The target is a GIY-YIG nuclease family protein from the PVC group of bacteria, and the sequence here may be just one domain of it. The site spans strand residues, neighboring helices and a few loops, and the binder is a nanobody.

Target sequence: MARVSLSESISASDPRPAAYALLSASRQYIYKGACRNLKERLRDHQAGRCPKTRHRRPLELLHFEYCRDYSEALKMETFLKSGQGRKMLKSLLSE

Starting nanobody: QVQLVESGGGLVQPGGRLRLSCAASGFTYPPQSVQWYRQSPGTERELVAAINSYLGSTDYGDSVKGRFTISRDNAKTTVYLEMNSLKPEDTATYYCSAQRRGREYWGRGTQVTVSS

Modelled complex:
Amino acid sequence: MARVSLSESISASDPRPAAYALLSASRQYIYKGACRNLKERLRDHQAGRCPKTRHRRPLELLHFEYCRDYSEALKMETFLKSGQGRKMLKSLLSE
Amino acid sequence: QVQLVESGGGLVQPGGRLRLSCAASGFTYPPQSVQWYRQSPGTERELVAAINSYLGSTDYGDSVKGRFTISRDNAKTTVYLEMNSLKPEDTATYYCSAQRRGREYWGRGTQVTVSS
């Protein structure tokens, strides 16, 4: 499966709430987050407006889930930060 | 290759029922989060139902809550949308979608038409 650049991901993104995971250029860091508007949040990361990912650019969108609302996105973010979520995200790296 | 294929659409009278299927193939591991959307000409795509096996949850659009049920058959890698008490307003093309490795995959859609 071909890699999708963050720029391509932004173009294909919708403004819906989401939980997501970003992979750093080094592939040693996976940022997990939730947002009310995925498109705008990815733009923020790409532009360096998010301190935790600023110095780890370029970033790749490793995973995302659109959610009905922000509350669901927060629940999914909690899953992504769990041991099971980390295992799932790690499995995507080998694809 | 990764593919989602919808089936089960058709013409039905108001008050009728249909079961849509979303068959996933080509994924190394079946998608655990799948959504159904629908779209009528001239309108924006709207969420109908979602199943998230990571969280063990389901969700529904307000206009279909209580009438539609999303479910999953892990043995067949298929997600279903049971549609009861159908109304003319449910007429649309229905699409399933899933996300894998930073991409969103869509089926080509199945038409549901509800008319007397």

Every structure and binding change below is a computational prediction, not an experimental observation. Numbering runs sequentially along each chain, without an antibody scheme. Changes are always in the nanobody and are made to the current lead, initially the starting sequence.

## Design 1: R101->Y

What does R101->Y do in CDR3?

Prediction: Affinity is about the same, so the lead stands. Arginine forms a salt bridge with the target's E60 but also sits near its positive R27. Tyrosine gives up both, lying against the target's M1 and hydrogen bonding to E95. The losses and gains may cancel.

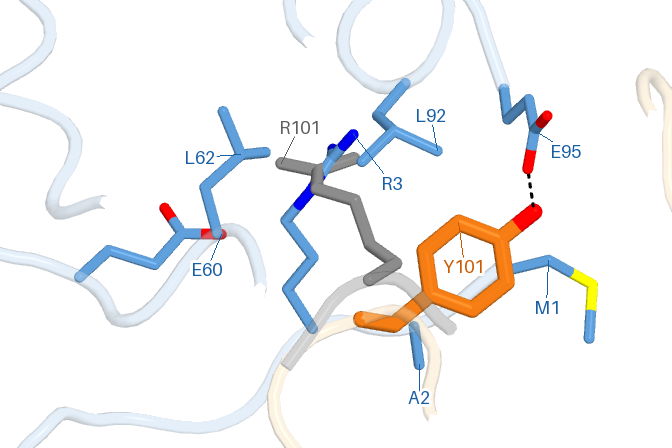
R101->Y near target M1, E60 and E95, with the old side chain gray, the new one orange and target residues blue. Each close-up shows one of several predicted models, with close polar atoms joined by dashes; a bond that most other predictions lack is treated as absent in the text.

## Design 2: Q99->K

How does Q99->K, also in CDR3, fare?

Prediction: It comes out far behind and is dropped. Glutamine rests against the target's F64, while the lysine design cannot be placed reliably. A charge may be costly beside that aromatic ring.

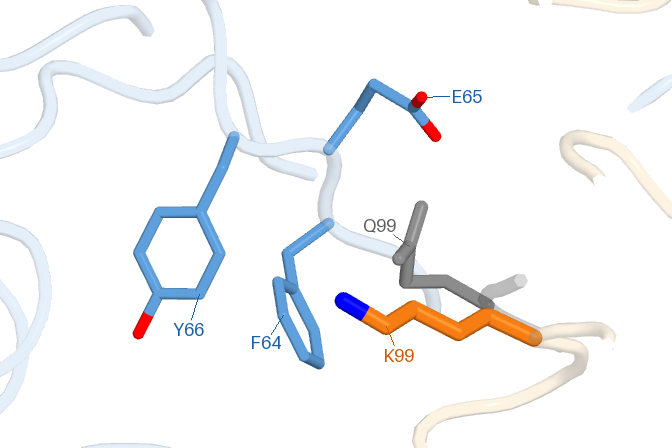
Q99->K beside target F64, E65 and Y66.

## Design 3: G102->L

What happens with G102->L in the same loop?

Prediction: The modelled interface deteriorates sharply, and glycine stays. Its backbone hydrogen bonds to the backbone of the target's L62. Leucine yields no trustworthy binding geometry, perhaps because such a close approach leaves little room for a side chain.

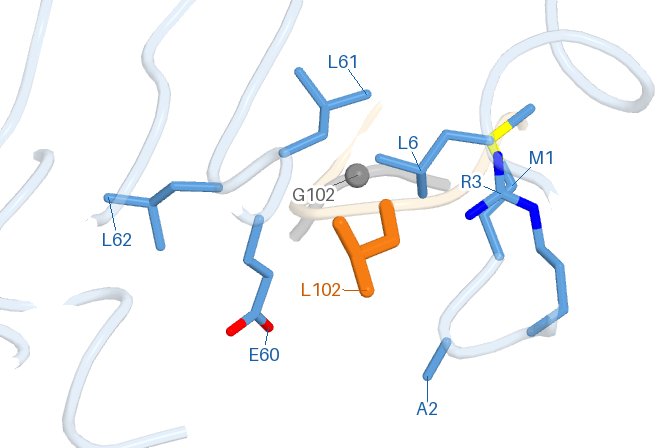
G102->L near target E60, L61 and L62.

## Design 4: S33->D and Q99->R

What about S33->D in CDR1 together with Q99->R in CDR3?

Prediction: The pair is computed to be strongly unfavorable and is discarded. No dependable complex emerges. Aspartate could repel the target's E65, serine's hydrogen bond partner, while arginine again brings charge toward its F64. Either could be responsible.

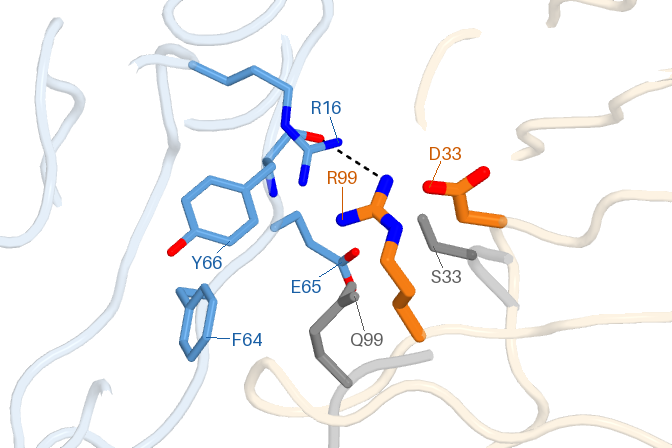
S33->D and Q99->R with target R16, F64, E65 and Y66.

## Design 5: Q32->L and E104->M

How do Q32->L in CDR1 and E104->M in CDR3 perform together?

Prediction: Predicted affinity increases, making this the current lead. Q32 has no consistent partner, whereas leucine nestles against the target's E65, F79 and M88. Methionine settles onto the target's F64, which glutamate only grazes, and the binder's Y29 now reaches M88. Covering hydrophobic surface probably helps, though neither change can be credited alone.

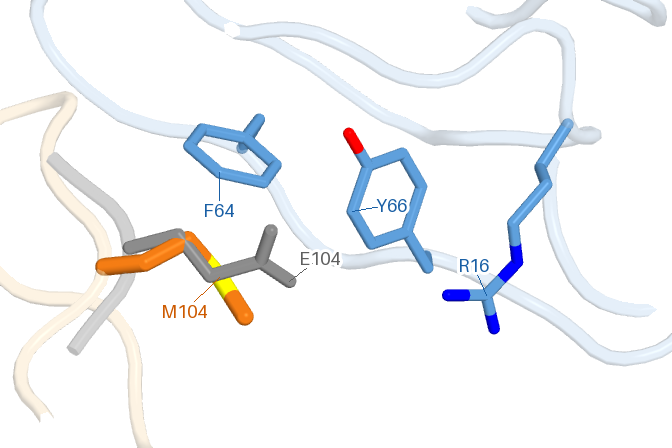
E104->M with target R16, F64 and Y66.

## Design 6: Y54->V

What is the effect of Y54->V in CDR2?

Prediction: The modelled interface improves, and valine is carried forward. Both residues touch the target's helical M76 and F79, so the contacts do not explain the gain. A compact side chain may simply fit more easily.

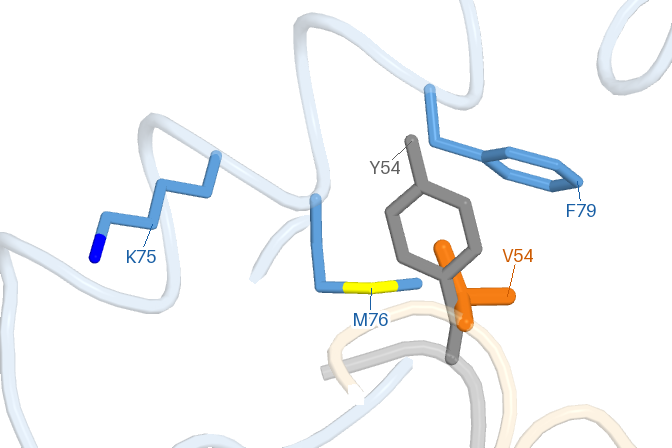
Y54->V beside target K75, M76 and F79.

## Design 7: S53->F

Next door in CDR2, what does S53->F do?

Prediction: It comes out ahead and joins the lead. Neither residue makes lasting contact with the target. An effect on loop shape is possible, but the cause is unclear.

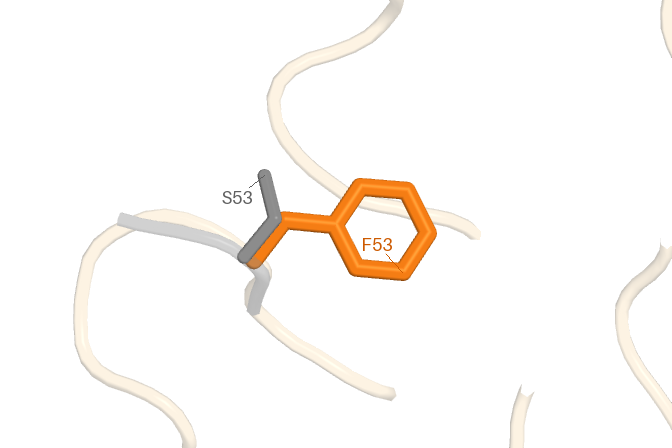
S53->F, with no target residue near enough to draw.

## Design 8: L32->G

How does the interface respond to L32->G in CDR1?

Prediction: Computed affinity decreases steeply, so leucine stays. Glycine loses the target's F79 and M88 and only brushes E65. This suggests that leucine's hydrophobic bulk matters, although glycine may also loosen the loop.

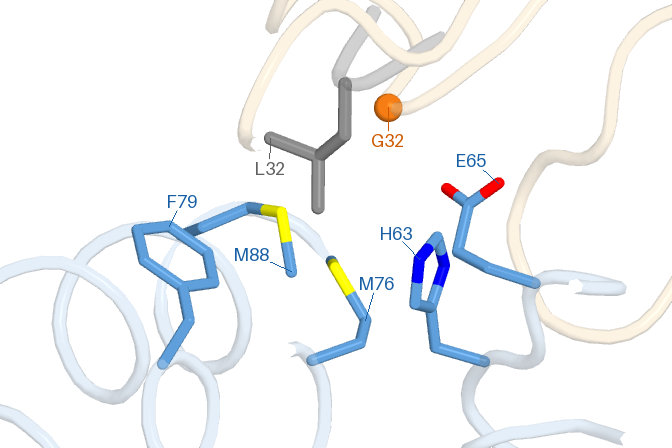
L32->G near target E65, F79 and M88.

## Design 9: G102->Y

Back in CDR3, how does G102->Y compare?

Prediction: It falls behind and is set aside. Tyrosine reaches the target's V4 and L61, but the backbone hydrogen bond to L62 disappears, and the binder's R103 leaves V4. Added contacts elsewhere apparently do not compensate. As with leucine, a side chain seems to disturb the close backbone fit.

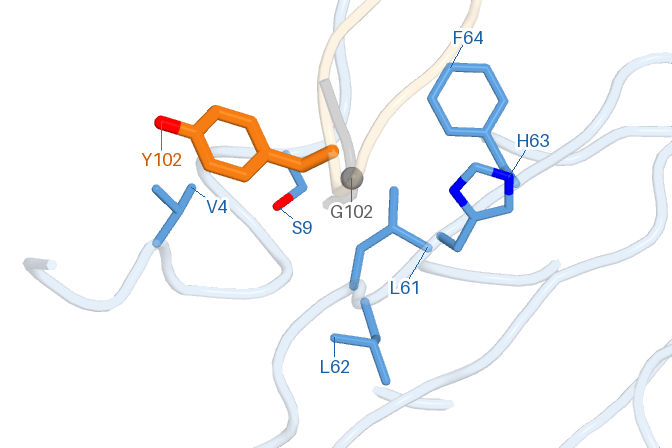
G102->Y with target V4, L61 and L62.

## Design 10: L55->D and R103->V

What comes of L55->D in CDR2 with R103->V in CDR3?

Prediction: The modelled interface deteriorates greatly, and neither is kept. Leucine lies across the target's E72, K75 and M76, while aspartate just skims K75. Valine loses arginine's contacts with the target's M1 and V4 and its hydrogen bond to the A2 backbone. Both losses could contribute.

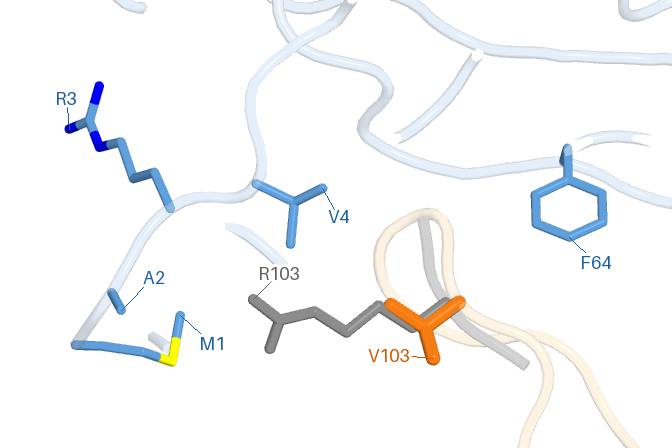
R103->V near target M1, A2, V4 and F64.

## Design 11: R101->K

What does R101->K do in CDR3?

Prediction: Affinity is essentially level, and arginine stays. Lysine retains the charge but makes only glancing contacts, losing the salt bridge to the target's E60 and the hydrogen bond to its E95 backbone. As with tyrosine, these bonds appear dispensable.

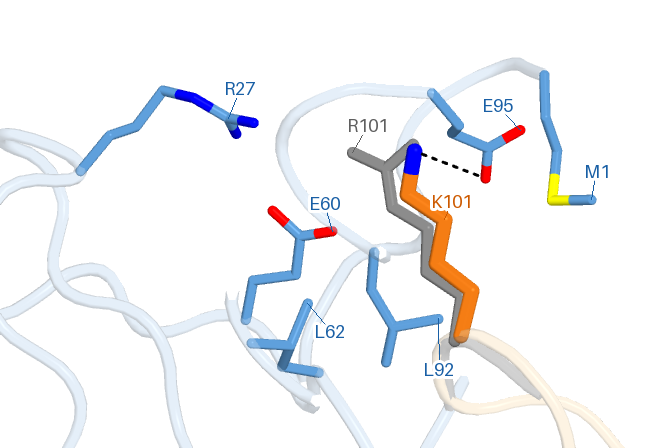
R101->K with target R27, E60 and E95.

## Design 12: S57->R and T58->I

How do S57->R and T58->I fare in CDR2?

Prediction: Together they are computed to be unfavorable, leaving the lead as it is. Arginine replaces serine's hydrogen bond to the target's E72 with a salt bridge, but approaches its positive R68. The binder's T58 and D59 contacts with R68 also vanish, possibly outweighing the new bridge.

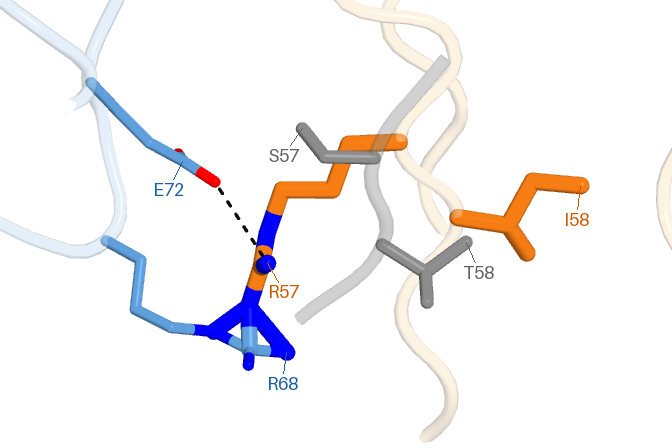
S57->R and T58->I beside target R68 and E72.

## Design 13: R100->K

What happens with R100->K in CDR3?

Prediction: There is no clear change, and the lead stands. Lysine preserves the salt bridge to the target's E95 and adds contact with L92, so it seems an even substitute.

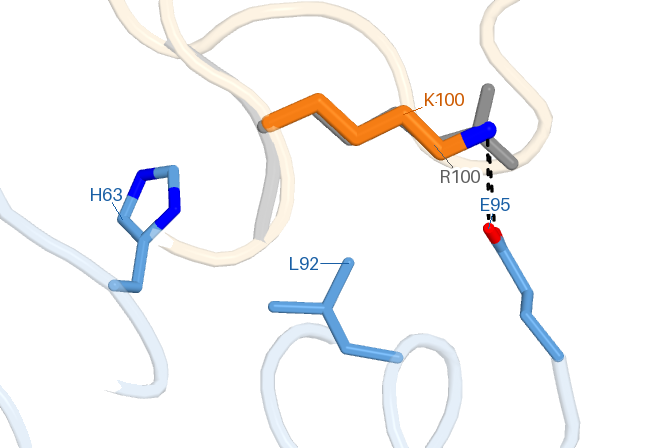
R100->K near target H63, L92 and E95.

## Design 14: R100->Y

And R100->Y at the same position?

Prediction: Computed affinity again holds steady, and arginine remains. Tyrosine leans on the target's L92 and hydrogen bonds to E95 in place of the salt bridge. Positive charge appears optional here.

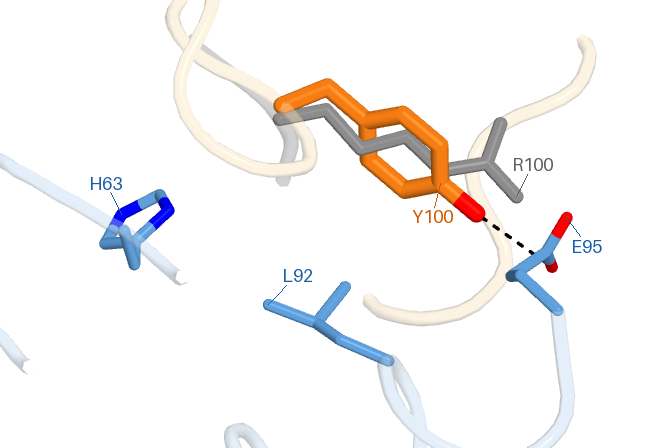
R100->Y with target H63, L92 and E95.

## Design 15: L55->R

How does L55->R perform in CDR2?

Prediction: Predicted affinity decreases, so leucine is retained. Arginine still touches the target's K75 and M76 and gains a salt bridge to E72, but its charge sits close to that of K75. With opposite charges side by side, this helix may suit a neutral partner.

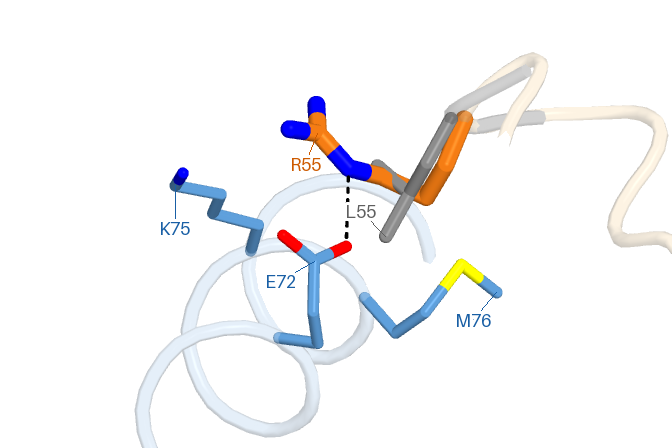
L55->R beside target E72, K75 and M76.

## Design 16: L32->F and S57->K

What about L32->F in CDR1 with S57->K in CDR2?

Prediction: The pair comes out behind and is dropped. Phenylalanine keeps leucine's contacts and adds the target's H63 and M76. Lysine loses the hydrogen bond to the target's E72 and nears its positive R68. That repulsion could be the cost, but so could crowding by the ring.

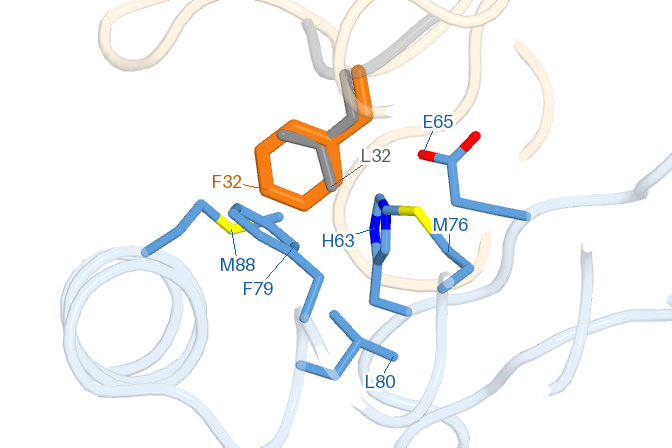
L32->F with target H63, E65, M76, F79 and M88.

## Design 17: S33->Y

What does S33->Y do in CDR1?

Prediction: It is computed to be highly unfavorable, and serine stays. Tyrosine trades the hydrogen bond to the target's E65 for one to the Y66 backbone. The binder's Y37 and G102 also lose their hydrogen bonds to the target's R16 and L62, suggesting that the ring pries the surfaces apart.

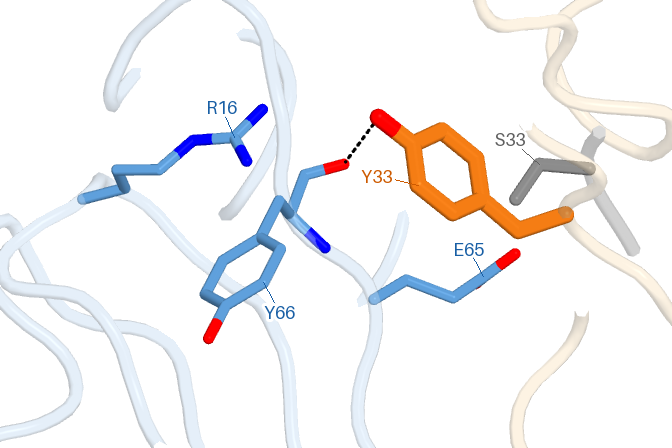
S33->Y near target R16, E65 and Y66.

## Design 18: S57->D and R101->S

How do S57->D in CDR2 and R101->S in CDR3 compare with the current lead?

Prediction: The modelled interface deteriorates, and both are left out. Aspartate bridges to the target's R68 but sits near its negative E72, mirroring arginine's conflict in design 12. Serine at 101 hydrogen bonds to the target's E95 but loses E60. Earlier tolerance at 101 makes position 57 the likelier cause, though it is not tested alone.

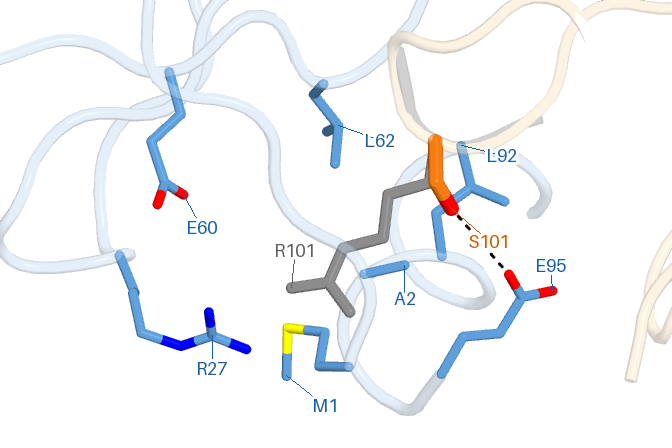
R101->S with target R27, E60 and E95.

## What this target wants

The best design is design 7, which carries Q32->L, S53->F, Y54->V and E104->M. It comes out far ahead of the start in the prediction, with a confidently modelled interface.

Final nanobody: QVQLVESGGGLVQPGGRLRLSCAASGFTYPPLSVQWYRQSPGTERELVAAINFVLGSTDYGDSVKGRFTISRDNAKTTVYLEMNSLKPEDTATYYCSAQRRGRMYWGRGTQVTVSS

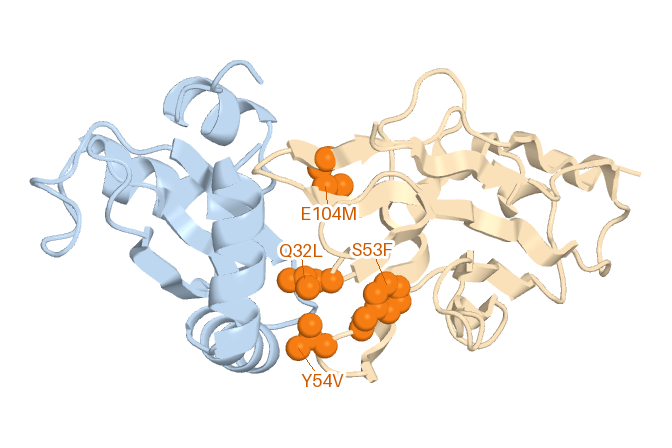
The final complex, with the target pale blue, the binder pale orange and side chains that differ from the start as orange spheres.

The predictions favor moderately sized hydrophobic side chains against the target's helical M76, F79 and M88, supplied by the binder's L32, V54 and L55. The binder's Q99 and M104 cover the target's F64 without charge, though methionine's own contribution is not isolated. F53 is favored too, for reasons the contacts leave open.

They also favor small residues where the chains meet closely: the binder's S33 facing E65, S57 facing E72, and G102 against the L62 backbone. Binder positions 100 and 101 are more forgiving, each accepting arginine, lysine or tyrosine.

The modelled results argue against bulk at binder positions 33 and 102, glycine at 32, and positive charge at 99. Charges at 55 and 57 also look risky, though most are tested alongside another change. The target's E72 lies near both R68 and K75, so a side chain attracted to one can be repelled by its neighbor.